Interviewer: The target is a Spore coat protein U/FanG domain-containing protein from Betaproteobacteria: MLLRLLMEEIEMNSKMNKLALAIGAVIMSGSAAAATATQDLSVSADIAASCEFGAAASLPFGTLTVSDLADGKNETTAASVKITCTNTGVAASLYGGATREMINGANTLAYEVYTDAGRTTALGTAALGGASVIADGTEQTVTLYGKTTASQGTKASGSYSQALVLTVDF

The starting nanobody, numbered sequentially along its chain, is: QVQLVETGGGLVQPGGSLKLSCAASGSTSSIQSMGWYRQAPGKQRELVATMLGYSRALSEDSVKGRFTISRDNAKNTVYLQMNSLKPEDTAVYYCNAEVRRGGIVYYWGQGTQVTVSS

Predicted structure:
């Protein structure tokens, strides 16, 4: 009906000018607001539970003397292990490989890794006994301490090292 | 600082059950984990179960299916439900809490005796 009065021309030459020319008209006024069409784009993503280590940490013991080999020696600098886990709300567990021996060729030098500065609690070798890691999406720092095992005074001189595998179980 | 008070130990026959309780007080918002250790006479203290963070329960294999750790966050209390108890479960059970202050600082309760005897 409405179109009627402004569209007479809708016959053909309709479309174009109709509009521009139906001036005052009506001024397709009012409810003739601009026509629009919409469609939803289905957008999706999943965020998996995951953990990532940051910059590599180290646990150096420095140079050991004969008395250090007898008594055991603490690290020169505590290890700062950086871990970021997605926000799951469920703590992750950080633990380390069971073999705690630095190597120089066929020679070994035993040590232990601890979660406390008093070196009373060893870092676990499985999820039970691992250090807690908060899973809130922010970078966490787990500080680890070390001590070389006492009564190793017969070890050959040289450079001893190990790449201890750390695991975060989430 | 954190204080831990344990309750619920006692004498029980094999196959019986006990529920241990550990209430934390003091700076409890700084606690990252709570758990249960046990120490039999002449043996080293061993980790039995832990509530890692506020909701992740882990336990040693020998007690899986028999012991269940749980936590009441509103009361800052952790529990150890012990079912199907065996003589080898006889030990002093200690609660601990872990607080991260650089490294971890460990707090311990006084221990509660669990005796399983036929």

Designer: Every structure and change in binding here is predicted rather than measured.

Interviewer: If Y106L is made in the binder, does binding suffer?

Designer: Yes, predicted binding suffers badly. Tyr106 in CDR3 hydrogen-bonds to target Thr115 and rests against target Asp116 and Thr121, whereas leucine only grazes target Thr120 and Thr121. Binder Arg100, Gly103 and Ile104 lose hydrogen bonds too, suggesting that the tyrosine's ring and hydroxyl help position the whole loop. The starting design remains the parent.

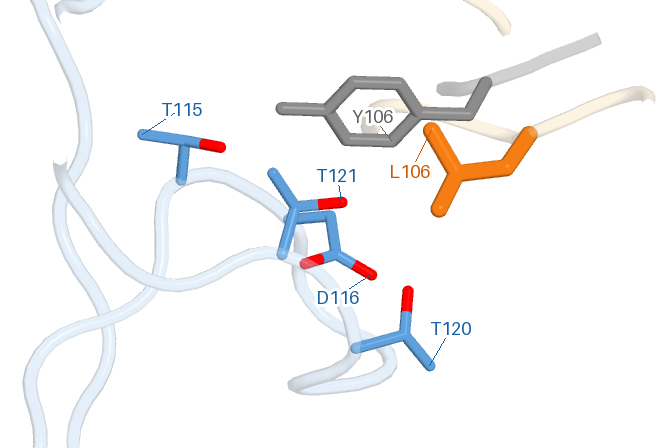
Y106L, with the old side chain gray, the new one orange, and target Thr115, Asp116, Thr120 and Thr121 blue. Each close-up shows one of several predicted models, with close polar atoms joined by dashes; the discussion ignores those that don't recur across predictions.

Interviewer: Give me a call on R100K: keep, cut, or indifferent?

Designer: Keep; modelled binding improves, and this becomes the parent. Arg100 in CDR3 hydrogen-bonds to the target backbone at Ser132, while lysine does so at Thr141. Binder Glu98 picks up a bond to the Ser132 backbone and binder Gln32 settles against target Ile134, although binder Gly103 and Ile104 lose backbone bonds. The smaller positive tip may let its neighbours fit better.

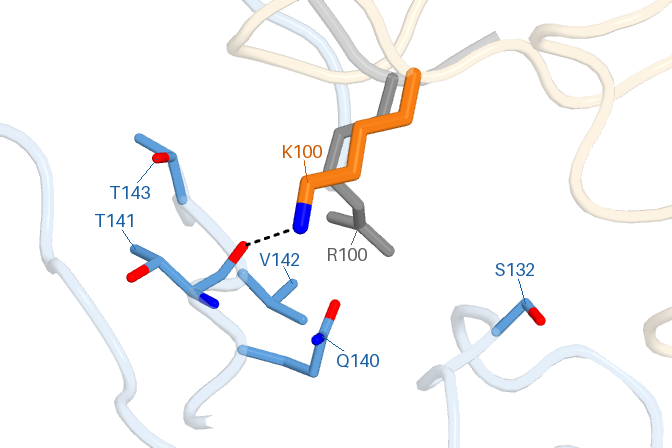
R100K beside target Ser132, Thr141 and Thr143.

Interviewer: Real talk, is S55N bad news for binding?

Designer: No, the prediction is about neutral, so the parent stays. Ser55 in CDR2 lightly brushes target Gly89 and Val90. Asparagine reaches the Gly89 backbone with a hydrogen bond, which may do little more than replace a bond to water.

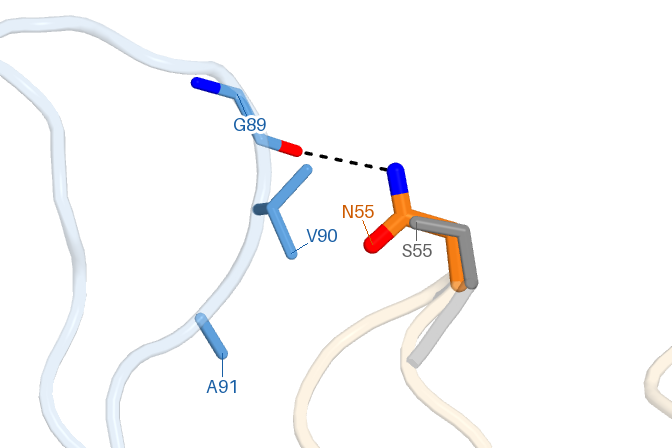
S55N beside target Gly89, Val90 and Ala91.

Interviewer: Following L52F, how does the binder compare with the parent?

Designer: It is predicted to bind far worse, so leucine stays. Leu52 in CDR2 fits against target Ala91, Ser93 and Ser132. Phenylalanine keeps both serines but trades Ala91 for target Gly130. Binder Thr50 loses target Leu128, while binder Arg56 gains target Phe170. The larger, rigid ring probably shifts a closely fitted CDR2.

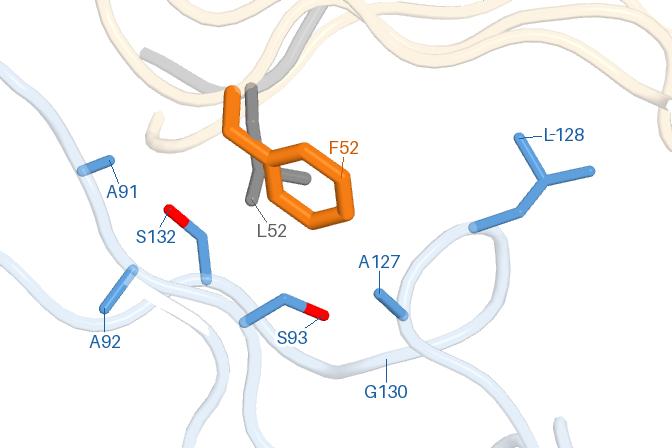
L52F among target Ala91, Ser93, Leu128, Gly130 and Ser132.

Interviewer: Would binding suffer with S55L?

Designer: Yes, computed binding drops sharply, and serine stays. Leucine turns a light touch on target Val90 into real packing, so the contacts don't explain the loss. Since asparagine is tolerated, this position may prefer a modest polar side chain.

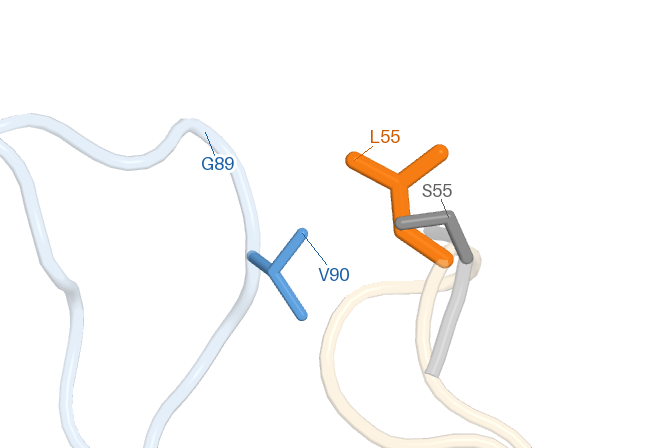
S55L next to target Gly89 and Val90.

Interviewer: Keep, cut, or indifferent on G53L?

Designer: Cut; predicted binding is much worse. Gly53 in CDR2 just skims target Ala91 and Ser132, and leucine makes only glancing contact with target Val90, Ala91 and Ile134. Binder Glu98 gains a hydrogen bond to Ser132, but binder Leu52 comes away from target Ser93 and Ser132. There seems to be little room for a side chain here without displacing the neighbour.

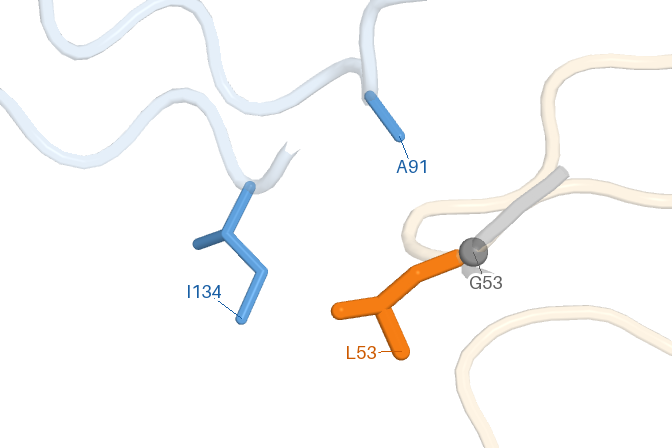
G53L near target Ala91 and Ile134.

Interviewer: This round it's I104R. Is that bad news for binding?

Designer: No, good news: predicted binding rises, and I104R joins R100K in the parent. Ile104 in CDR3 lies against target Thr115. Arginine preserves that contact and adds a hydrogen bond to the backbone of target Ser132, though binder Lys100 loses its bond to target Thr141. Arginine's long stem can pack while its tip donates to a backbone carbonyl, which plausibly accounts for the gain.

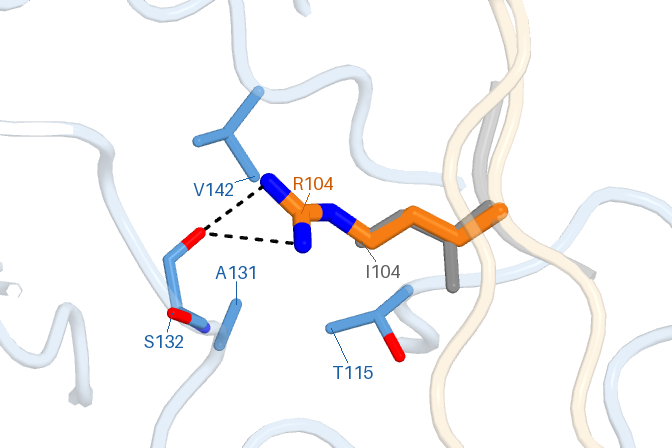
I104R with target Thr115, Ala131, Ser132 and Val142.

Interviewer: After G53D, how does binding compare with the parent's?

Designer: It is expected to be far weaker, so glycine stays. Glycine sits close to target Ala91 and Ser132, but the aspartate variant cannot be placed reliably on the target, leaving no new contacts to interpret. With both a greasy and a charged replacement faring badly, I infer that glycine's small size or backbone freedom matters.

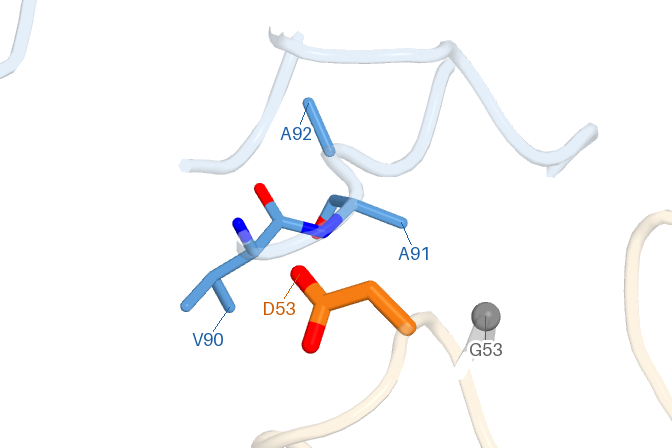
G53D laid onto the parent's pose, near target Val90, Ala91 and Ala92.

Interviewer: If E98L is made, does binding suffer?

Designer: Yes, severely in the prediction, and glutamate stays. Glu98 in CDR3 presses against target Ser132 and hydrogen-bonds to its backbone. With leucine, no dependable bound arrangement emerges. Its side chain cannot form hydrogen bonds, so a lost polar interaction is a possible cause.

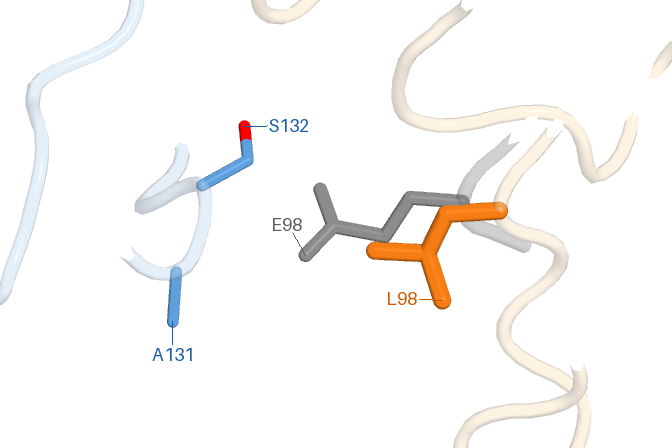
E98L beside target Ala131 and Ser132.

Interviewer: What's your call on S59R: keep, cut, or indifferent?

Designer: Indifferent; computed binding is essentially flat, and the parent keeps serine. Either residue at this CDR2 position only grazes target Leu128. Binder Leu52 gains contact with target Ala91, and binder Glu98 and Arg104 gain hydrogen bonds to target Ser132, while binder Gln32 loses its own. The rearrangement brings no clear advantage.

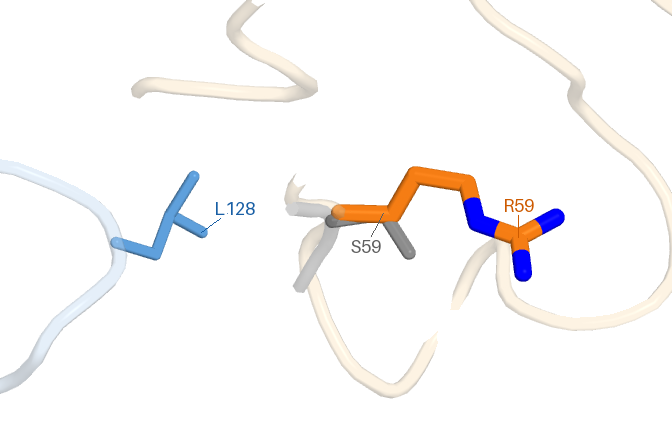
S59R next to target Leu128.

Interviewer: Real talk, is R56M bad news?

Designer: Yes, modelled binding suffers, so arginine stays. Arg56 in CDR2 lies against target Val90 and Asp169, hydrogen-bonds to the target backbone at Ala91 and Asp169, and forms a salt bridge with Asp169. Methionine offers only packing against target Ala92. Binder Thr50 also loses target Leu128, although binder Lys100 regains target Thr141. A neutral chain apparently cannot replace arginine's charge and hydrogen-bond donors.

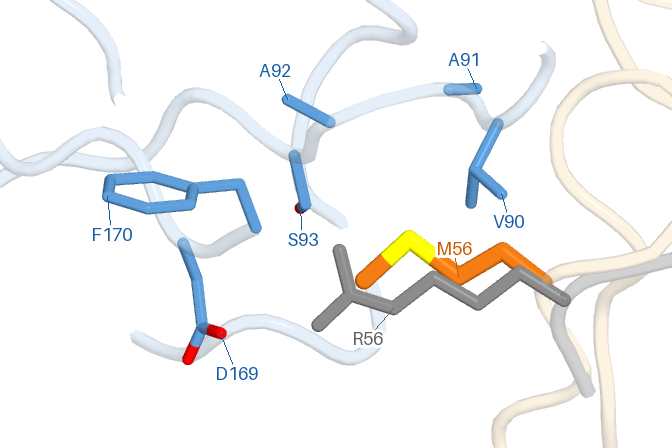
R56M among target Val90, Ala91, Ala92 and Asp169.

Interviewer: Following S59G, where does the binder stand against the parent?

Designer: It is predicted to bind far worse, and the replacement is dropped. Serine hardly meets target Leu128, and the glycine variant has no trustworthy placement, so contacts say little. Because arginine is tolerated, I suspect that having a side chain here steadies the backbone, which glycine would loosen.

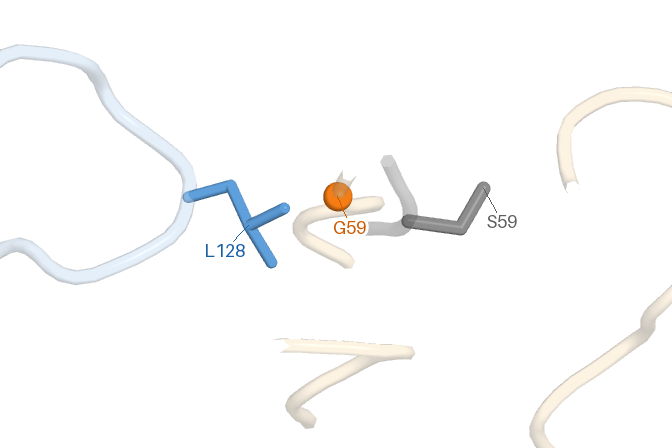
S59G laid onto the parent's pose, beside target Leu128.

Interviewer: Would L58V make binding suffer?

Designer: Yes, predicted binding falls steeply, so leucine stays. Both residues at this CDR2 position sit against target Ala127 and Leu128. With valine, however, binder Leu52 loses target Ser93, while binder Lys100 regains its bond to target Thr141. Valine is shorter and branches nearer the backbone, so it may reach the same patch only at a cost to the surrounding fit.

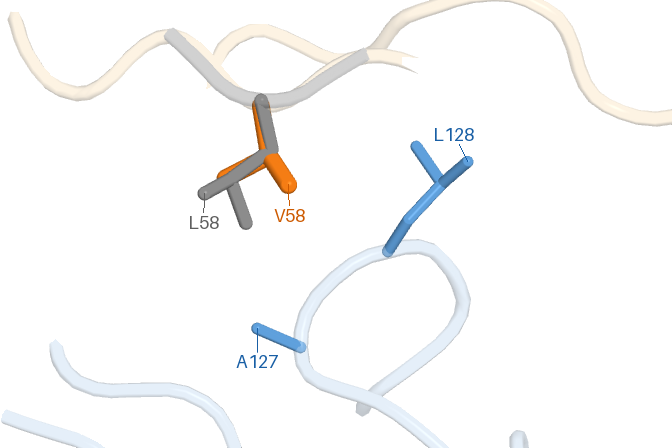
L58V beside target Ala127 and Leu128.

Interviewer: Give me a call on S55G: keep, cut, or indifferent?

Designer: Cut; computed binding worsens. Serine's faint contact with target Gly89 and Val90 gives way to nothing lasting. Binder Gln32 also leaves target Ile134, while binder Lys100 bonds to target Thr141. Glycine may make the loop too flexible, and alongside the asparagine and leucine rounds this again points to a small polar side chain.

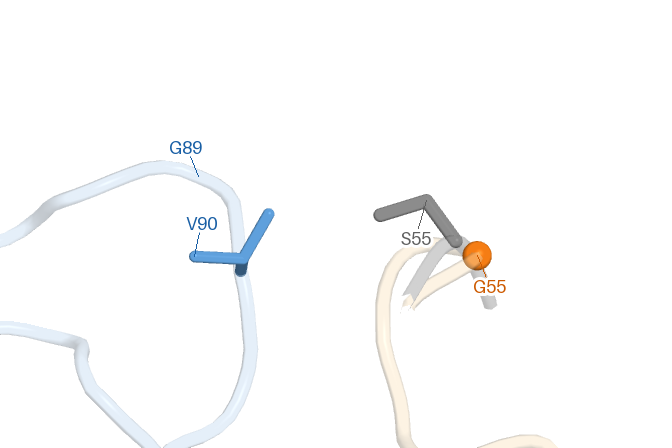
S55G near target Gly89 and Val90.

Interviewer: Is R104K bad news for binding?

Designer: No, it's neutral news in the prediction, and arginine stays. Lysine keeps the hydrogen bond to the backbone of target Ser132 and leans on target Ala131 instead of Thr115. Binder Glu98 gains a bond to Ser132, and binder Gln32 loses target Ile134. A long, positive hydrogen-bond donor seems to be what counts, and either residue supplies it.

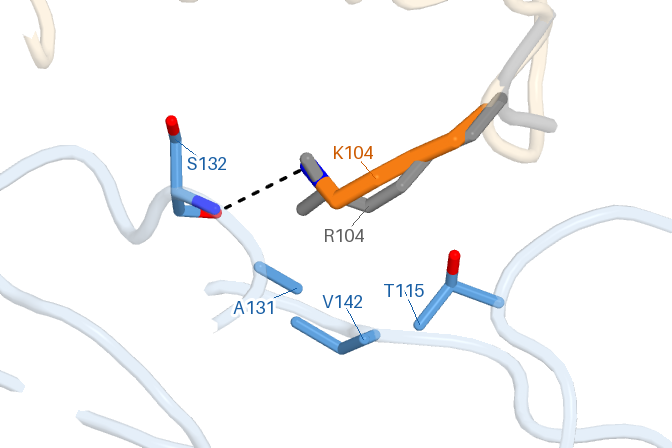
R104K with target Thr115, Ala131, Ser132 and Val142.

Interviewer: Following E98R, how does the binder compare with the parent?

Designer: It is predicted to bind far worse, and glutamate stays. Where Glu98 packs and hydrogen-bonds at target Ser132, the arginine variant finds no reliable position on the target. Since leucine also fares badly, glutamate's shape and charge may both matter, perhaps by balancing binder Lys100 and Arg104.

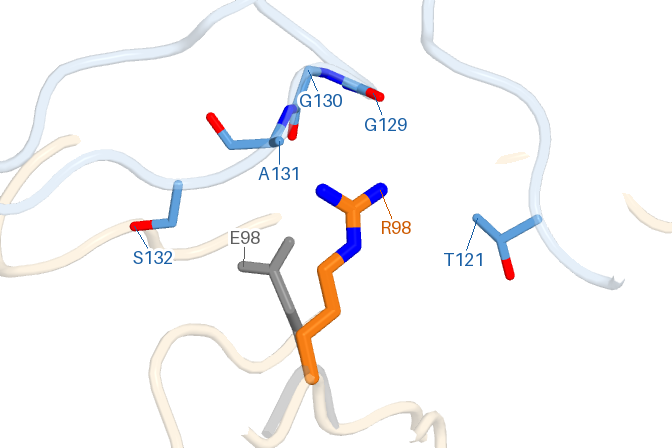
E98R laid onto the parent's pose, near target Thr121, Gly129, Ala131 and Ser132.

Interviewer: If Q32E is made, does binding suffer?

Designer: Yes, predicted binding suffers, so glutamine stays. Both residues at this CDR1 position rest against target Ile134 and hydrogen-bond through their backbone to target Ser132, and with glutamate, binder Lys100 regains target Thr141. The contacts don't account for the decline, though a negative charge beside a hydrophobic isoleucine may be costly.

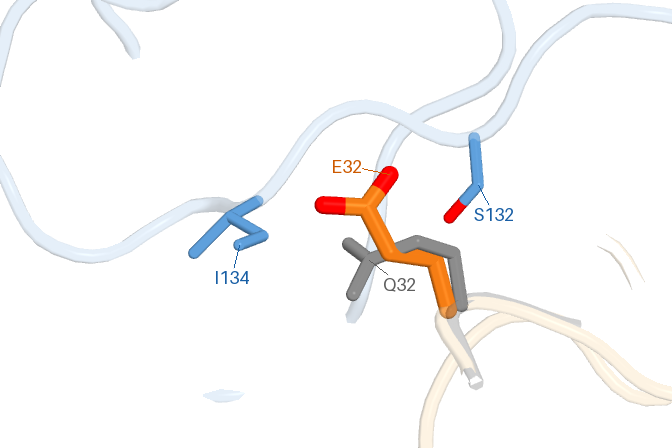
Q32E beside target Ser132 and Ile134.

Interviewer: Which design comes out best overall?

Designer: The one carrying R100K+I104R. It is predicted to bind far better than the start, with a confidently modelled interface: QVQLVETGGGLVQPGGSLKLSCAASGSTSSIQSMGWYRQAPGKQRELVATMLGYSRALSEDSVKGRFTISRDNAKNTVYLQMNSLKPEDTAVYYCNAEVKRGGRVYYWGQGTQVTVSS

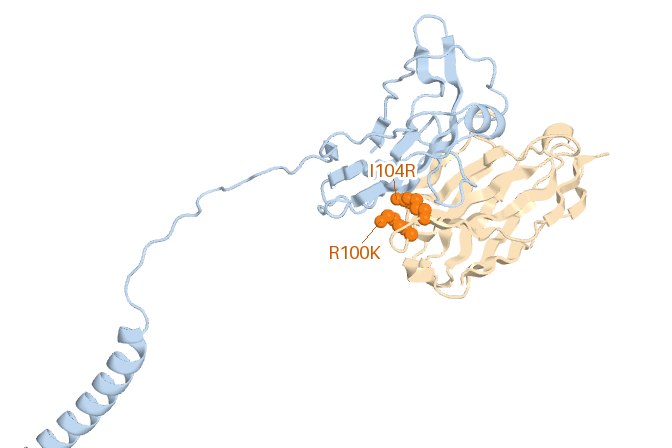
The whole final complex, with the target pale blue, the binder pale orange, and the R100K+I104R side chains as orange spheres.

Interviewer: So what does this target want from a binder?

Designer: The predictions favor polar partners for target Ser132: binder Glu98, arginine or lysine at 104, and the backbone of Gln32, whose neutral side chain is preferred beside target Ile134. Lysine suits binder position 100 better than arginine. They also favor binder Arg56 against target Asp169, and binder Tyr106 across target Thr115, Asp116 and Thr121.

For packing, they favor binder Leu52 against target Ser93 and Ser132, and binder Leu58 against target Ala127 and Leu128, with binder Leu47, Thr50 and Glu60 also surrounding Leu128. In the binder, they support glycine at 53 and serine or asparagine at 55, and argue against enlarging Leu52, shortening Leu58, putting glycine at 55 or 59, or removing the charges at 56 and 98.